# Side-chain changes at a nanobody interface with Dmd

The target is the protein Dmd, with the sequence: MKTKKEIKEQRKELKDSATSVSLVKKGDKRIASPSRICSLCGQQLSGMNYTKGKALSKVNHFHLQYSKYIYFDICADINNCYKNLRKRGEMD

Its site combines a helix face, strands rich in aromatic residues, and adjoining loops. The binder is a nanobody whose three binding loops (CDR1–3) and framework both contact this surface.

Starting binder: EVQLVESGGGLVQPGRSLTLSCAASGFTFSTNVAGWYRQAPGKQRELVAAIVRGVTKYADSVKGRFTISRDNAKNSIYLQMNSLRPEDTALYYCAAFNLGTLELYWGQGTQVTVSS

Folding the sequences together gives this model.
Amino acid sequence: MKTKKEIKEQRKELKDSATSVSLVKKGDKRIASPSRICSLCGQQLSGMNYTKGKALSKVNHFHLQYSKYIYFDICADINNCYKNLRKRGEMD
Amino acid sequence: EVQLVESGGGLVQPGRSLTLSCAASGFTFSTNVAGWYRQAPGKQRELVAAIVRGVTKYADSVKGRFTISRDNAKNSIYLQMNSLRPEDTALYYCAAFNLGTLELYWGQGTQVTVSS
């Protein structure tokens, strides 16, 4: 069972250690992947926009780049992480 | 000099399990980024799992079946692979990224073959 303190600390550690941090707004079409998921709470962050044939950001998120091959994504709003973890039974 | 040595691959039947290991020298996993990638013949290398500061990430195709872990005392990472399927057949690579130097290192790979 995860705590708010643990989630807060994990988010800070991920952001502080990333080589690059980008805020990606909902609606942004300049992203490469329609399958971005929050590494902390499992929130789907992007999807396919079939009308435009490109990936589209569905939720405000941070894109955390570590290397050319390694990146993580997390919800921009920590409260979204809390809500999703509670729904999944992983946080009280 | 950085060396990454993978082990634990083999030939197994569908539904079975394997544990892959990657031991590092000249590199410290606990303070850096590490992961497992795989490449089947004729296909692109793909992420399987990654770990940084205790946070993990998995490819959709392996989520719920595979687990990445790190042992700081042994300076090693592991990939526990359960419920193996023929489509998991690939050469599995240990990947290590040094956050200070921004250098990426690869192991030589260990073969996993899942076949009836």

Numbering runs sequentially along each chain, not by an antibody scheme. All structures and outcomes are computed predictions, untested by experiment. Each mutant is compared with the parent sequence, the best design up to that point.

## Mutant 1

Were the binder to take on Leu102→Lys, the predicted result would be a large improvement in binding. In CDR3, leucine only grazes target Thr19, whereas lysine hydrogen-bonds to the backbone of target Ser17, suggesting that a long donor suits this polar spot. Binder Phe97 also gains contact with target Ile70. The change is kept.

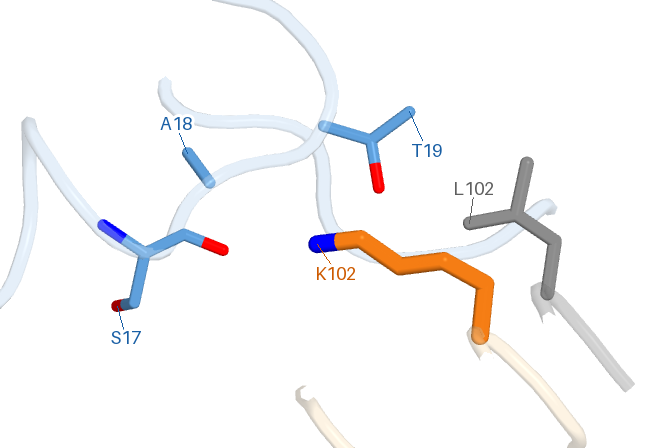
Leu102→Lys beside target Ser17 and Thr19, with the old side chain gray, the new one orange and target residues blue. Only one of the repeated predictions is pictured each time, with dashes for its possible hydrogen bonds; a bond that most other predictions lack is treated as absent in the text.

## Mutant 2

The binder with Gly54→Pro + Val55→Ala + Phe97→Trp + Lys102→Glu is predicted to fall far short of the parent sequence. No reliable pose emerges, so blame cannot be assigned. Proline may constrain CDR2, alanine shrinks a well-packed side chain, and glutamate cannot donate lysine's hydrogen bond.

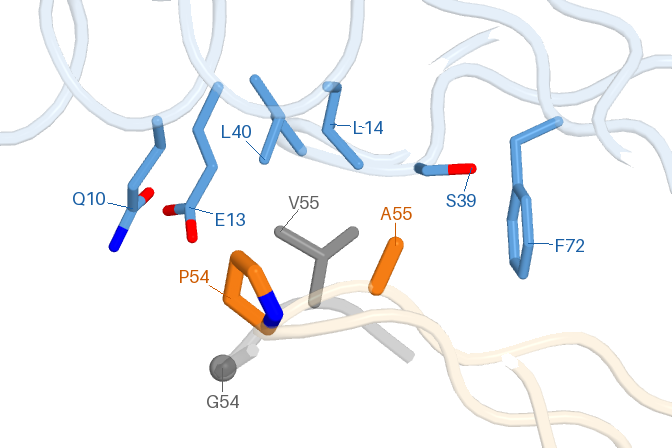
Val55→Ala + Gly54→Pro near target Gln10, Leu14, Leu40 and Phe72.

## Mutant 3

The expectation is that Val55→Ala greatly weakens binding. This CDR2 valine nestles among target Gln10, Leu14, Ser39, Leu40 and Phe72, while alanine only brushes the last three. Binder Val52 picks up target Leu14, but the largely hydrophobic pocket probably remains underfilled.

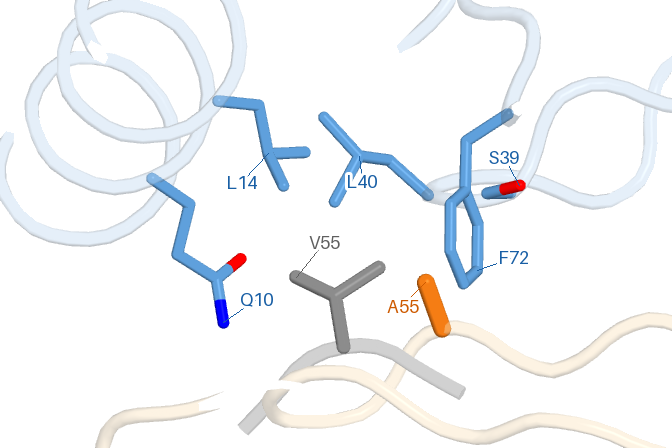
Val55→Ala among target Gln10, Leu14, Ser39, Leu40 and Phe72.

## Mutant 4

The main point about Leu104→Phe is that it leaves the modelled interaction about as strong. The CDR3 ring retains target Tyr69 and adds target Ser67 and Ile70. Possibly offsetting this, binder Phe97 loses target Ile70, and binder Lys102 switches its hydrogen bond from target Ser17 to Thr19. The parent sequence stands.

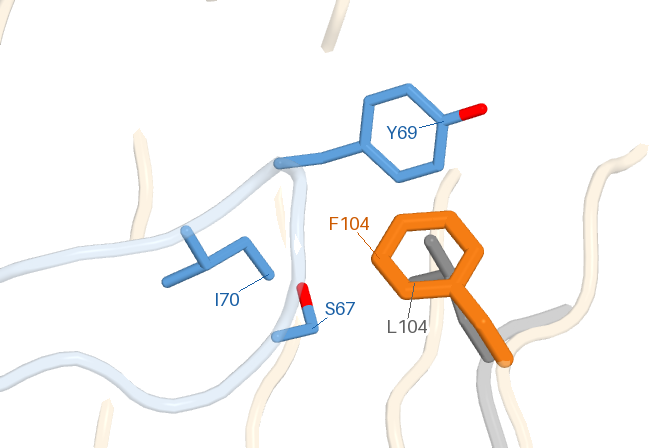
Leu104→Phe beside target Ser67, Tyr69 and Ile70.

## Mutant 5

For Lys57→Arg + Asn98→Asp + Lys102→Leu + Leu104→Glu, predicted binding deteriorates sharply. The binder cannot be placed with confidence. Plausible contributors are the removal of the donor at binder position 102 and a charge where leucine lay against target Tyr69.

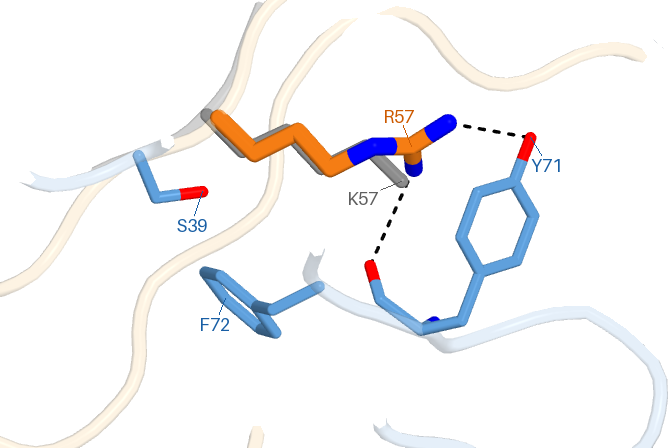
Lys57→Arg near target Ser39, Tyr71 and Phe72.

## Mutant 6

Were the binder to adopt Leu99→Phe, a large loss of binding would be expected. The CDR3 leucine rests on target Ser17 and Tyr66; phenylalanine meets target Glu13, Leu14 and Tyr66 in a shifted pose. Binder Val33 trades target Tyr66 and Ile70 for Phe72, which binder Ala50 loses. In this parent, the ring apparently fits only by displacing the binder.

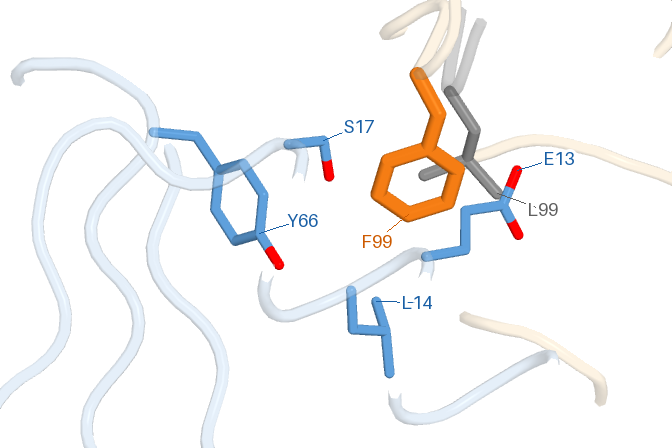
Leu99→Phe near target Glu13, Leu14, Ser17 and Tyr66, with the old binder overlaid on the new pose.

## Mutant 7

The binder with Ala50→Val + Gly54→Lys + Phe97→Ser + Lys102→Asp underperforms the parent sequence in the prediction. Valine adds contact with target Ile70, but serine gives up most of the ring's packing against target Tyr66, Ser67 and Ile70, and aspartate loses the bond to target Ser17. These CDR3 losses may outweigh the CDR2 gain.

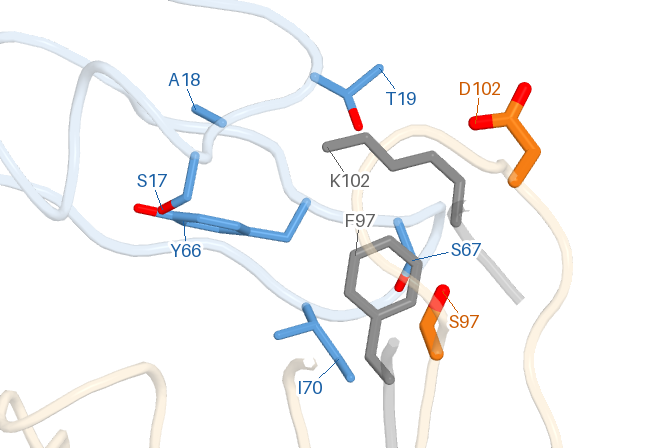
Phe97→Ser + Lys102→Asp near target Ser17, Tyr66, Ser67 and Ile70.

## Mutant 8

Val52→Leu + Gly54→Ser + Asn98→Ser + Leu104→Met is expected to strengthen binding. In CDR2, the longer leucine reaches target Leu14 and Tyr66 as well as Phe72, and serine's hydroxyl allows a hydrogen bond to target Gln10. In CDR3, methionine spans target Tyr69 and Ile70, while position 98 still makes no stable contact. No single change can be credited, and all four carry forward.

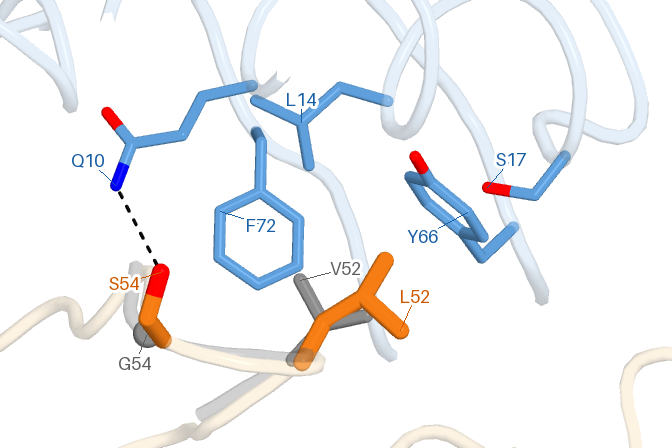
Val52→Leu + Gly54→Ser beside target Gln10, Leu14, Tyr66 and Phe72.

## Mutant 9

The computed effect of Val33→Ile + Val55→Leu + Thr56→Asn + Leu99→Phe is a weaker interaction. Isoleucine adds target Phe72, phenylalanine keeps its predecessor's partners, and asparagine makes no lasting contact. Binder Leu55 holds target Leu14 and Leu40 but loses Gln10 and Phe72, so it may match the pocket less well than valine.

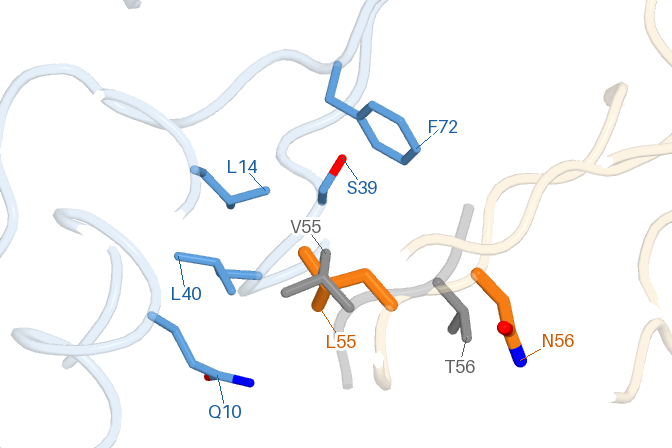
Val55→Leu + Thr56→Asn near target Gln10, Leu14, Ser39, Leu40 and Phe72.

## Mutant 10

With Val33→Asn, modelled binding deteriorates greatly. The CDR1 valine lies against target Tyr66 and Ile70, and asparagine retains only the latter. Placing a polar amide against this hydrophobic surface probably costs favorable interactions with water.

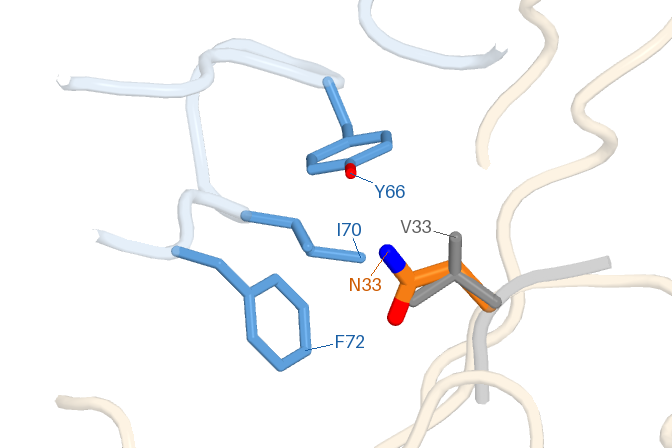
Val33→Asn beside target Tyr66, Ile70 and Phe72.

## Mutant 11

Were the binder to carry Leu52→Ile + Arg53→Lys + Lys102→Glu + Met104→Leu, predicted binding would drop steeply. Every changed position gives something up. Isoleucine loses target Leu14, lysine scarcely reaches target Glu13, glutamate forfeits hydrogen bonds to target Ser17 and Thr19, and leucine loses target Ile70. Their separate costs are unresolved.

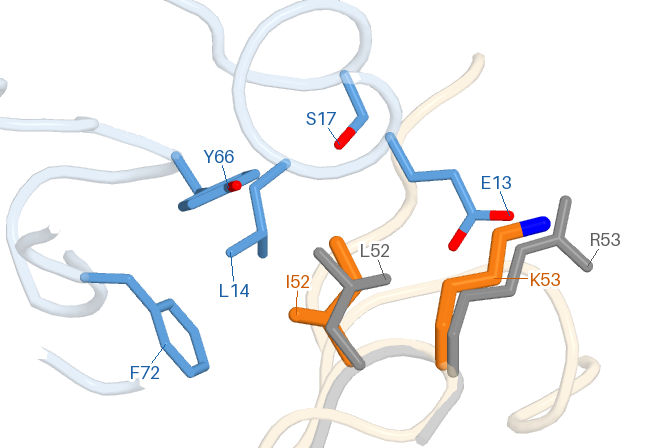
Leu52→Ile + Arg53→Lys near target Glu13, Leu14, Tyr66 and Phe72.

## Mutant 12

The binder with Leu99→Phe is predicted to outbind the parent sequence, and replaces it. The ring keeps target Ser17 and Tyr66, while binder Val33 and Ala50 both gain target Phe72. The same change shifts the pose in mutant 6, so the changes inherited from mutant 8 apparently let the interface accommodate its bulk.

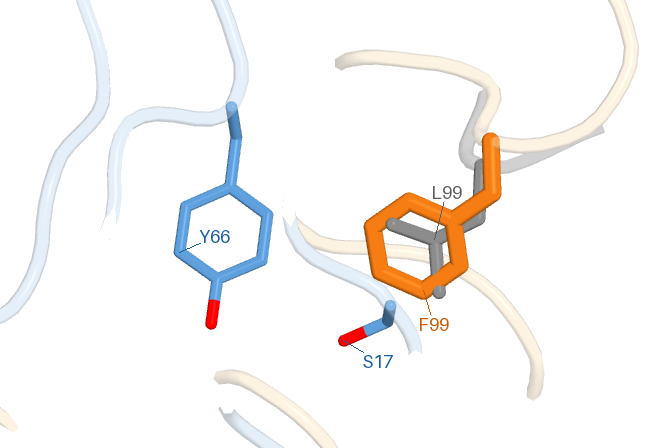
Leu99→Phe beside target Ser17 and Tyr66.

## Mutant 13

The expectation for Leu52→Ile is weaker binding. Both isomers touch target Leu14, Tyr66 and Phe72, so the contacts do not explain the difference. Branching nearer the backbone may fit this CDR2 position less comfortably.

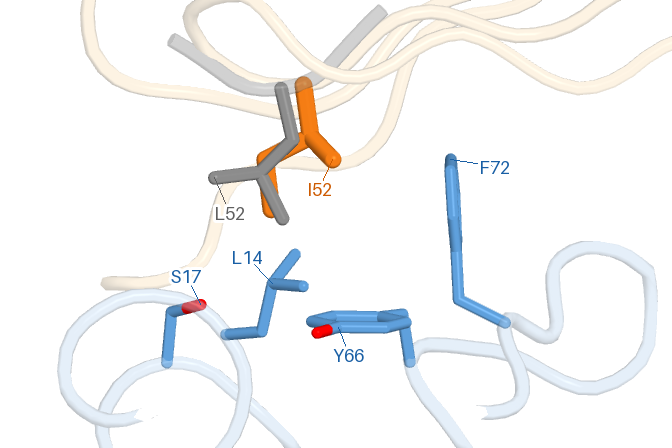
Leu52→Ile among target Leu14, Tyr66 and Phe72.

## Mutant 14

The main point about Leu52→Tyr + Arg53→His + Val55→Tyr + Met104→Leu is that it weakens the modelled interaction. Binder Tyr52 and Tyr55 hydrogen-bond to target Glu13 and Gln10, respectively, but both leave target Phe72. The pose moves, and binder Ser54 loses its hydrogen bond. The two rings may be too bulky for the original pocket.

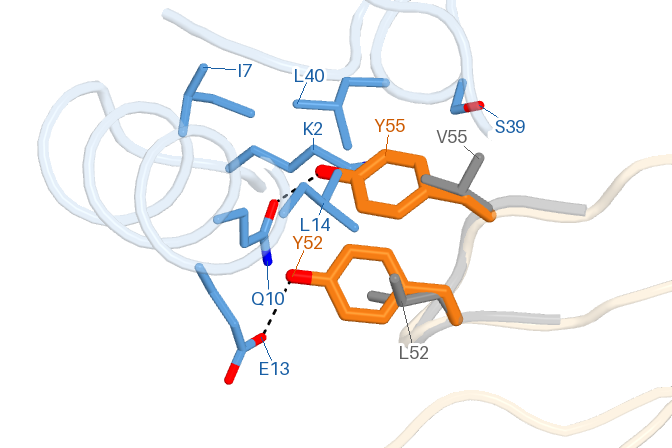
Val55→Tyr + Leu52→Tyr near target Gln10, Glu13, Leu14 and Leu40, with the old binder overlaid on the new pose.

## Mutant 15

For Val33→Asn in the current parent sequence, predicted binding falls sharply. Asparagine keeps target Ile70 but loses target Phe72, which binder Ala50 also releases. Together with mutant 10, this suggests a need for a nonpolar side chain here.

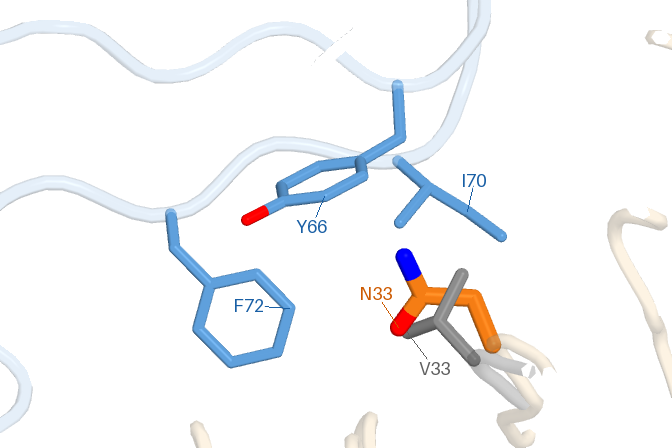
Val33→Asn near target Tyr66, Ile70 and Phe72.

## Mutant 16

Were the binder to take on Leu52→Tyr + Arg53→Asp + Ser54→Gly + Phe97→Tyr, the computed loss of binding would be large. Without a dependable pose, explanations are tentative: aspartate may repel target Glu13, and glycine lacks a side chain to bond with target Gln10.

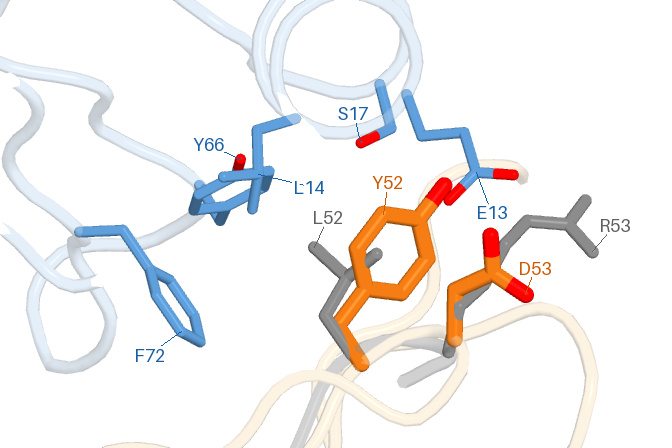
Leu52→Tyr + Arg53→Asp near target Glu13, Leu14, Tyr66 and Phe72, with the mutant overlaid on the parent's pose.

## Mutant 17

The binder with Leu52→Val + Ser98→Asp + Phe99→Leu + Met104→Glu is predicted to trail the parent sequence by a wide margin. Valine retains only target Phe72, and glutamate exchanges target Tyr69 and Ile70 for packing and a hydrogen bond with Ser67. Contacts at binder positions 98 and 99 are unchanged. Reduced hydrophobic coverage is a plausible cause.

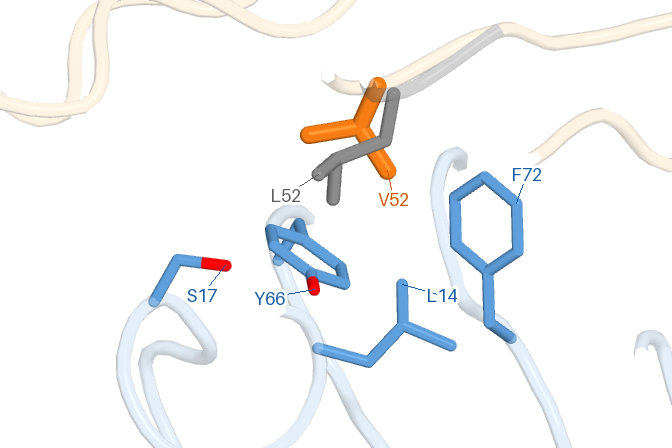
Leu52→Val beside target Leu14, Tyr66 and Phe72.

## The final design and what Dmd favors

The best design is mutant 12, predicted to bind far better than the start. It carries Val52→Leu + Gly54→Ser + Asn98→Ser + Leu99→Phe + Leu102→Lys + Leu104→Met.

Final binder: EVQLVESGGGLVQPGRSLTLSCAASGFTFSTNVAGWYRQAPGKQRELVAAILRSVTKYADSVKGRFTISRDNAKNSIYLQMNSLRPEDTALYYCAAFSFGTKEMYWGQGTQVTVSS

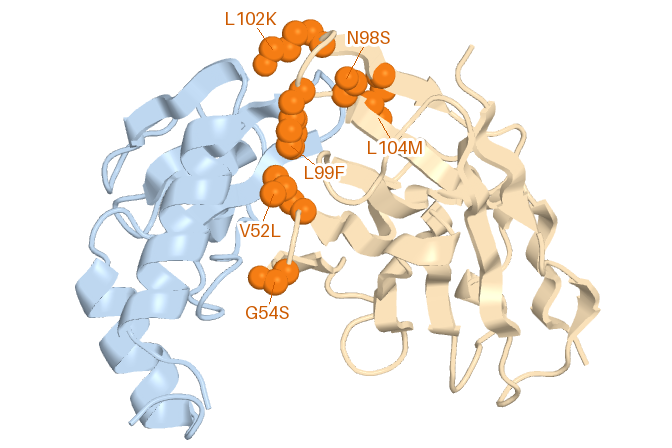
The final complex, with the target pale blue, the binder pale orange and side chains that differ from the start as orange spheres.

The predictions favor closely fitted aliphatic side chains, binder Val33, Leu52 and Val55, over the hydrophobic patch of target Leu14, Leu40, Tyr66, Ile70 and Phe72. Binder Phe97 and a nonpolar residue at 104 extend the coverage along target Tyr66 to Ile70. Binder Phe99 helps only with suitable residues elsewhere.

Among polar contacts, the favored design has binder Tyr37 and Lys57 bonding to the backbone of target Tyr69 and Tyr71, binder Ser54 bonding to target Gln10, and binder Arg53 beside target Glu13. Lysine is preferred to leucine at binder position 102, although its hydrogen bonds are not evident in the final complex.

The predictions argue against asparagine at binder position 33, alanine at 55 and isoleucine at 52. Acidic residues at 53, 102 or 104 and tyrosines at 52 or 55 also look unfavorable, though they appear only alongside other changes.